User: The target is the YbjN domain-containing protein from Chlorobium: MRLAQLLEAFIEDIGWKDQLEIIEDEGISRLAVRLSVGNRSYRLMLEGYEMQHWLVLCLYAPFTVRASKFVDACMLFNFINSSYSYSGNISVADDGIICYKQIVDLDDTGAEIALIYNMLHAAVNMYERNADEIEDVAVNEARYEDVRKDIERKTDQSGLTENEG
The starting nanobody, numbered sequentially along the chain, is: QVQLQESGGGLVQAGGSLRLSCAASGYISNIAPIGWYRQAPGKEREFVAAIILGRIRVYADSVKGRFTISRDNAKNTVYLQMNSLKPEDTAVYYCAALQLGDEVRRYWGQGTQVTVSS

Modelled complex:
Amino acid sequence: MRLAQLLEAFIEDIGWKDQLEIIEDEGISRLAVRLSVGNRSYRLMLEGYEMQHWLVLCLYAPFTVRASKFVDACMLFNFINSSYSYSGNISVADDGIICYKQIVDLDDTGAEIALIYNMLHAAVNMYERNADEIEDVAVNEARYEDVRKDIERKTDQSGLTENEG
Amino acid sequence: QVQLQESGGGLVQAGGSLRLSCAASGYISNIAPIGWYRQAPGKEREFVAAIILGRIRVYADSVKGRFTISRDNAKNTVYLQMNSLKPEDTAVYYCAALQLGDEVRRYWGQGTQVTVSS
């Protein structure tokens, strides 16, 4: 199982070995851990789908979108996604769960654990820069228009000029 | 090529503190993990703490709240502040770093002994 081996190599040096589940009969490998970013604890899910050759990263916010806030949250997420500042996308499910997700198709390609670190780095950067505004819109009383300028300023200042590499 | 040199180990009373240092020669990626493992006599080497992504700190459950990992990029040095030490923390502590690229390379220091007396 190629993706299982990739995930095993990834966790070897960070102490998450007991958190990797390999479901051989379904061709799925799944790592689920918590990750502290700033003052918030996020759920990281990394999955390898052997049949599709997909590597999937999800980084779940520690709060959900209130029912009355869906429109504002969707507008904010679309604004963030359309900035091209991050390699994955943030979205909200019908139950209000917020996920930053990136799927990479590895069919006929090589992959090293560096790819996983790059994917994780983008996910962490998105939340580090935007989590306060996302929470204000999702949970509190802020509207999309109230926070858009703050997100736009942060993205222009940080994401494009402070990009690593 | 990377070389890692640990220092700061020694004998300390239970409840005491030590600070380990790992000086690195050569380039170490800011994204890849660098950190600490330990091995007690008759046991397998176990993860203690690492910095990933240059700033995300990961700890083994057994040391969380007592140990703090930090990095000084200007000195190319990683530190492990160990507080509230217990006899079960007695081990040889190893610095480890991962160099990412087309071929992943793992580097280990030679280790520094930490002994915690009751």

Advisor: Every structure and effect on binding described here is a computational prediction, not a measurement.

User: What does Ile52→Met in the nanobody's CDR2 do?

Advisor: It is predicted to destabilize the complex. Ile52 rests against target Tyr117. Methionine keeps that contact and reaches target Leu120, but the binder's Leu53 loses Leu120 in exchange. The longer side chain may simply displace its neighbor, so the starting design stays the reference.

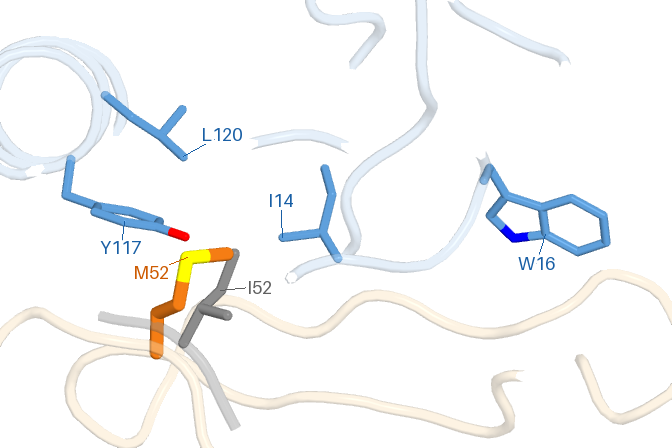
Ile52→Met near target Tyr117 and Leu120, with the old side chain gray, the new one orange and target residues blue. Throughout, dashed lines are the polar contacts of just the one model drawn; the text follows the consensus of the predictions, so the two can differ.

User: And Arg55→Tyr, in the same loop?

Advisor: This is predicted to be very harmful. Arg55 hydrogen-bonds to target Asn125 and forms a salt bridge with target Glu128. With tyrosine, the nanobody cannot be placed reliably. Losing the charge pair probably matters, and a rigid ring may fit poorly here.

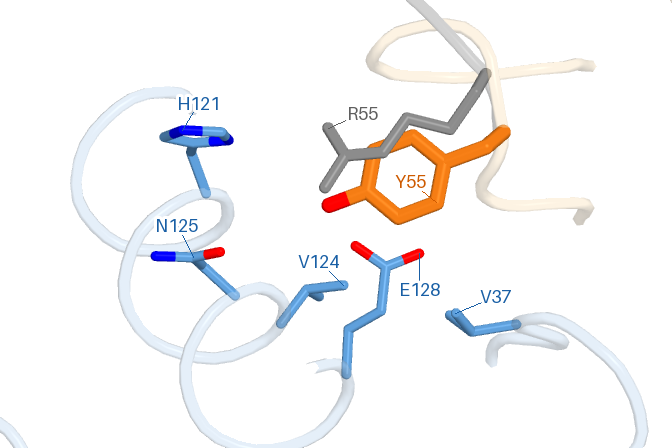
Arg55→Tyr with target His121, Asn125 and Glu128.

User: What about Asp102→Arg in CDR3?

Advisor: The substitution is predicted to be helpful, and this variant becomes the reference. Either side chain only grazes target Glu112, and the binder's Pro33 loses touch with target Ile14, so direct contacts do not explain the gain. A positive charge may suit the acidic surroundings better than a negative one.

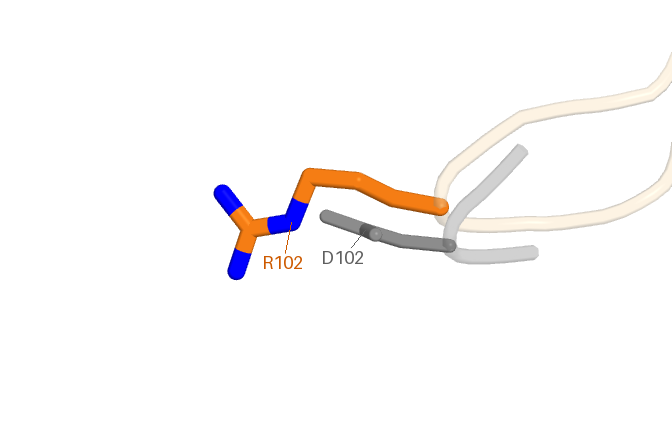
Asp102→Arg, with no target residue close enough to be drawn.

User: Suppose Leu53→Ile in CDR2 is combined with Leu100→Ala in CDR3.

Advisor: The pair is predicted to destabilize the complex severely. In the reference, Leu53 lies against target Leu120, His121 and Val124, while Leu100 covers Ile113, Ala114 and Tyr117 on the same helix. The variant has no dependable binding mode. Alanine removes hydrophobic surface and isoleucine moves a branch toward the backbone, but their effects cannot be separated.

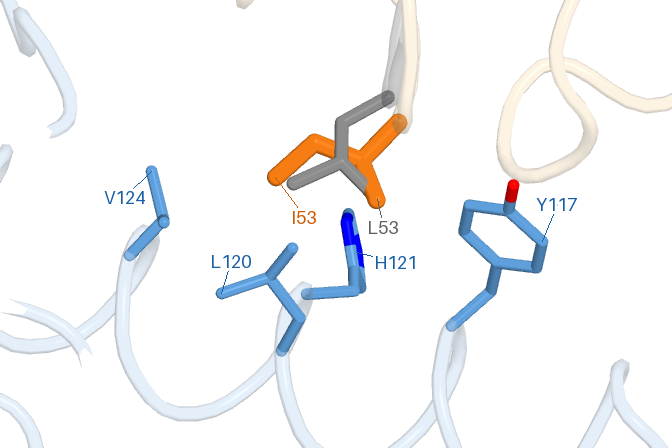
Leu53→Ile with target Leu120, His121 and Val124.

User: How does Ile31→Tyr in CDR1 fare with Arg106→His in CDR3?

Advisor: Together they are predicted to be harmful. Ile31 sits against target Tyr117 and His121, whereas tyrosine only brushes His121. Histidine replaces Arg106's salt bridge to target Asp13 with a hydrogen bond. CDR2 gains some contacts and loses another, and Leu100 leaves target Ile113. Poorer packing, the lost charge pair or both could be responsible.

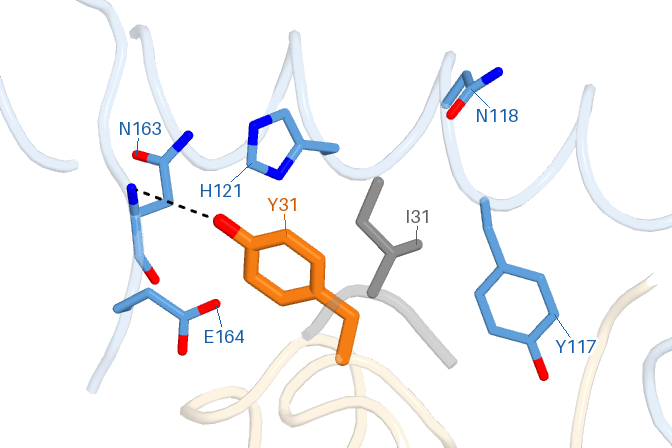
Ile31→Tyr with target Tyr117, Asn118 and His121.

User: What happens with Gly101→Pro in CDR3?

Advisor: Proline is predicted to destabilize the complex. Glycine is at the fringe of target Glu112, and proline at the fringe of target Ala114, but the whole nanobody shifts. CDR2 picks up contacts, while Ile31 leaves target His121 and framework Tyr37 loses its hydrogen bond to the backbone of target Asp13. The loop may need glycine's backbone freedom.

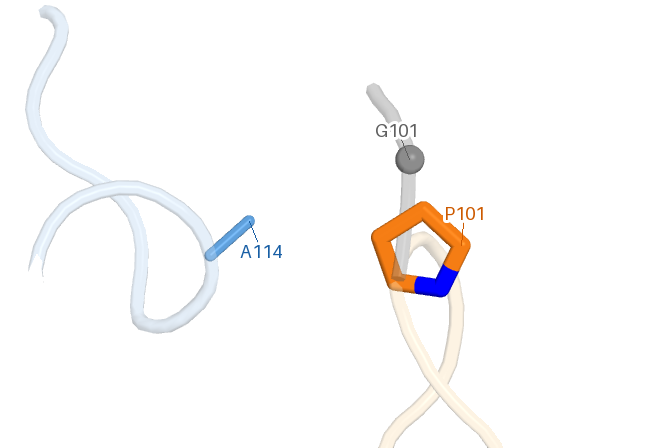
Gly101→Pro beside target Ala114.

User: Back at position 55, what does Arg55→Ser do?

Advisor: It is predicted to be harmful, though less so than tyrosine. Serine hardly reaches target Glu128, and both the salt bridge and the hydrogen bond to target Asn125 disappear. Since a small polar residue and a large aromatic one both fall short, arginine's charge and reach seem to be what count.

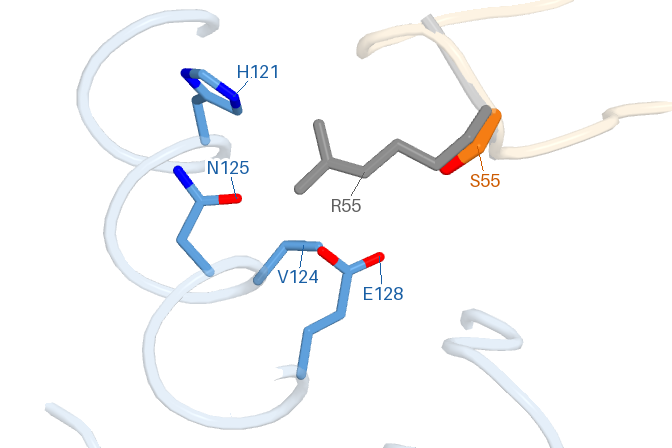
Arg55→Ser with target Asn125 and Glu128.

User: And Pro33→Lys in CDR1?

Advisor: A large destabilization of the complex is predicted. Pro33 leans on target Tyr117, and with lysine no credible arrangement emerges. Although target Asp13 is nearby, the charge may be too costly to bury beside the target's Ile14 and Tyr117.

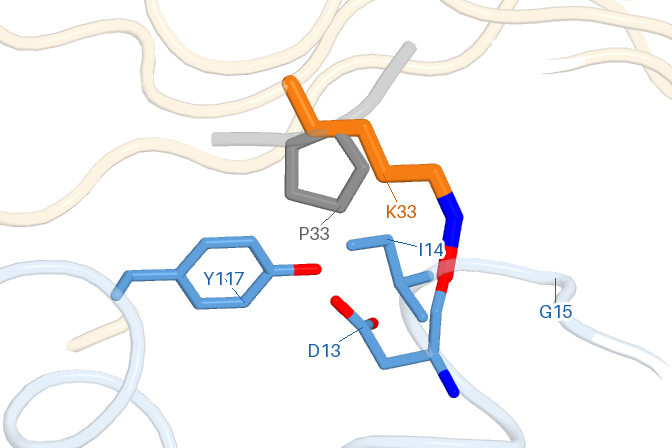
Pro33→Lys with target Asp13, Ile14 and Tyr117.

User: What about Leu100→Met in CDR3?

Advisor: Methionine is predicted to be harmful. It touches the same target residues as leucine: Ile113, Ala114 and Tyr117. Elsewhere, Leu53 gains target Tyr117, but Ile31 loses target His121, and framework Tyr37 and Phe47 no longer nestle against target Asp13. Leucine's branched shape may seat the nanobody better than a flexible chain does.

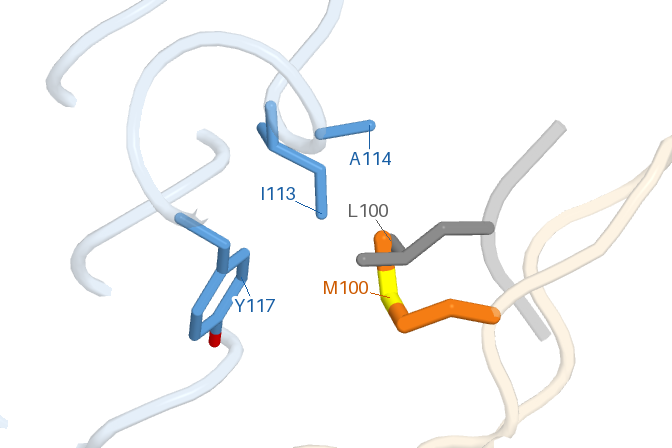
Leu100→Met with target Ile113, Ala114 and Tyr117.

User: How does Pro33→Leu turn out?

Advisor: It is predicted to stabilize the complex, making this the new reference. Where proline met target Tyr117, leucine meets target Ile14. The binder's Ala32 and Leu53 now contact Tyr117, and its Ile52 joins in at Ile14. Some contacts go, including Ile31 with target His121 and Leu53 with target Val124. Unlike lysine, leucine plausibly fills out a hydrophobic cluster without burying a charge.

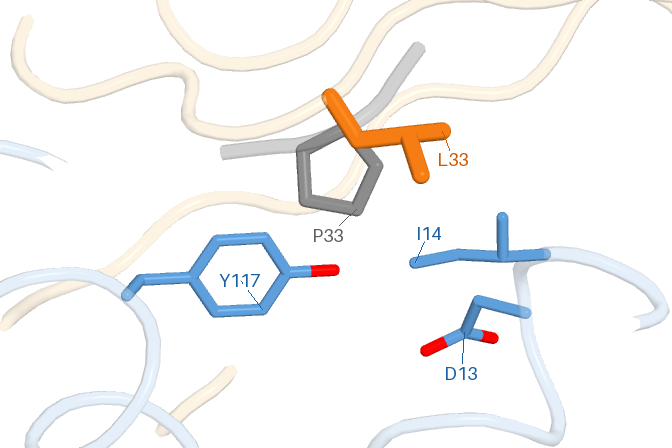
Pro33→Leu with target Asp13, Ile14 and Tyr117.

User: What if Leu33→Met comes with Leu53→Phe?

Advisor: The combination is predicted to be harmless but no real help, so the reference stands. Position 33 moves from target Ile14 to Asp13, and Ile52 also loses Ile14. Phe53 keeps target Tyr117 and His121 but gives up Leu120. New hydrogen bonds, from Arg55 to target His121 and from Arg57 to the backbone of target Gly38, may offset the lost packing.

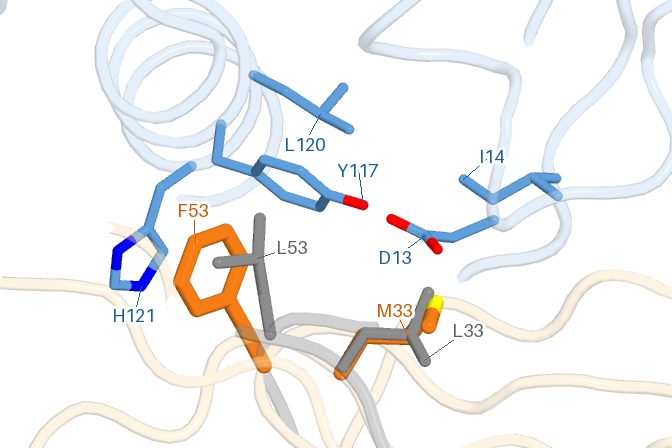
Leu33→Met and Leu53→Phe with target Asp13, Ile14, Tyr117, Leu120 and His121.

User: And Ile52→Lys with Arg55→Phe?

Advisor: These are predicted to be very harmful together. In the reference, Ile52 contacts target Ile14 and Tyr117, while Arg55 lies along target Val124 and pairs with Glu128. The variant docks differently, with Lys52 forming a salt bridge to target Glu162 and Phe55 finding no lasting partner. Charging a hydrophobic position and removing a charge pair could each undermine the original arrangement.

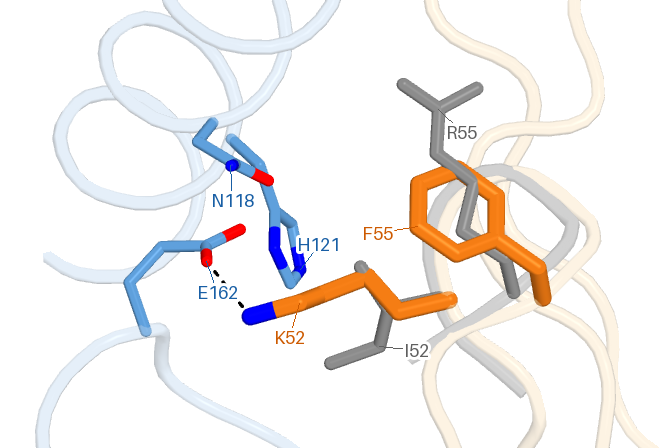
Ile52→Lys and Arg55→Phe near target Asn118, His121 and Glu162, with the old binder laid onto the new pose.

User: What about Ile52→Leu together with Val104→Ile in CDR3?

Advisor: This variant is predicted to stabilize the complex and takes over as the reference. Both positions keep their target partners, Ile14 and Tyr117 for Leu52 and Ile113 for Ile104. Arg55 gains a hydrogen bond to target His121, and Arg57 settles against target Ser36 and hydrogen-bonds to the backbone of Gly38. Subtle changes in shape may improve the fit, though neither substitution can be credited alone.

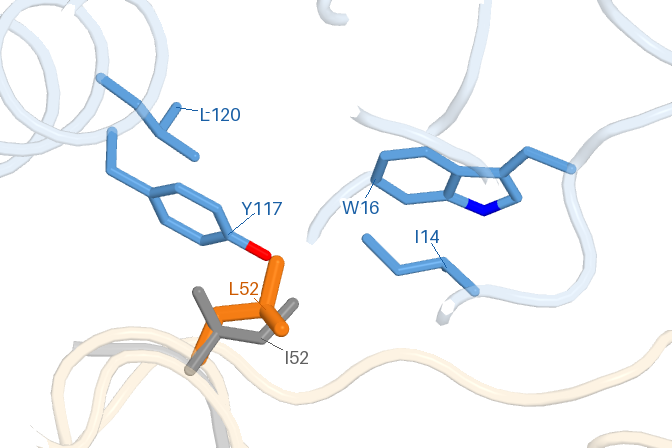
Ile52→Leu with target Ile14, Trp16, Tyr117 and Leu120.

User: What does Leu98→Ile do in CDR3?

Advisor: The prediction is that it destabilizes the complex. Leu98 spans target Asp13 and Tyr117, while isoleucine keeps only Asp13. Arg55 gains target Val124, but the binder's Leu33, Phe47 and Leu100 lose target Ile14, Gly15 and Ile113, respectively. Branching closer to the backbone apparently loosens the surrounding packing.

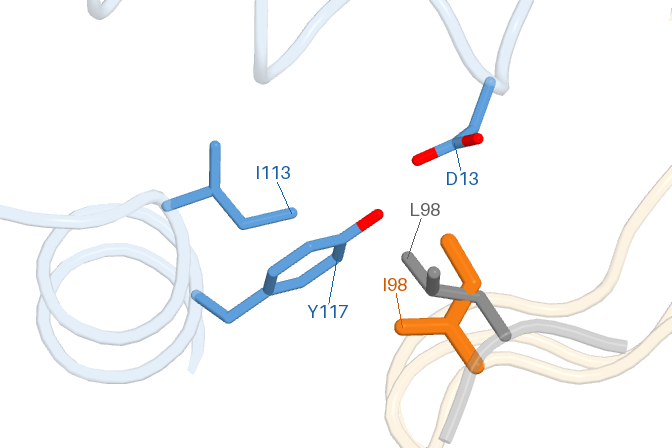
Leu98→Ile with target Asp13, Ile113 and Tyr117.

User: And Ser29→Asp in CDR1?

Advisor: It is predicted to leave the complex about as stable, and the reference is kept. Neither residue contacts the target consistently, which probably explains the tolerance. Framework Tyr37 loses its packing against target Asp13 without evident cost.

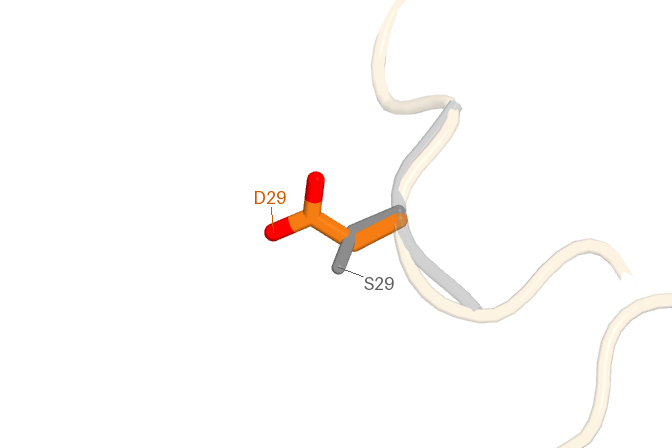
Ser29→Asp, with no target residue near enough to be shown.

User: Which design comes out best overall?

Advisor: It is the one carrying Pro33→Leu, Ile52→Leu, Asp102→Arg and Val104→Ile. Its interface is modelled with confidence, and it is predicted to be far better than the start.

Its sequence is: QVQLQESGGGLVQAGGSLRLSCAASGYISNIALIGWYRQAPGKEREFVAAILLGRIRVYADSVKGRFTISRDNAKNTVYLQMNSLKPEDTAVYYCAALQLGREIRRYWGQGTQVTVSS

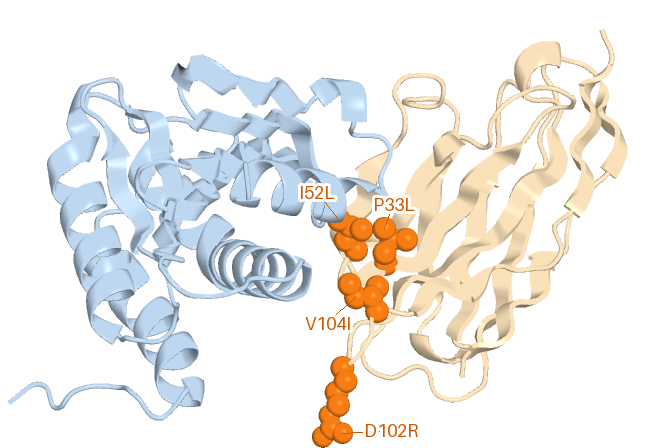
The whole final complex, with the target pale blue, the binder pale orange and the side chains that differ from the start as orange spheres.

User: So what does this target want from a binder?

Advisor: The predictions favor hydrophobic side chains against the target helix from Ile113 to Val124, especially Tyr117, and against nearby Ile14. Leucines at binder positions 33, 52, 53, 98 and 100 supply them, supported by Ile56 and Ile104. Shape matters, since methionine at 52 or 100 and isoleucine at 98 all do worse.

Around this core, the predictions favor arginines facing acidic residues: Arg55 with target Glu128, Arg106 with target Glu12 and Asp13, and Arg102 at the edge. Framework Tyr37 and Phe47 hold the target loop from Asp13 to Gly15, and Arg57 lies along target Ser36 and Gly38. Position 29 tolerates aspartate.

The changes to avoid are replacing Arg55, putting proline at 101, and placing a charge in the hydrophobic cluster, as with lysine at 33. Lysine at 52, isoleucine at 53, alanine at 100, tyrosine at 31 and histidine at 106 also look unfavorable, though each appears only alongside another substitution.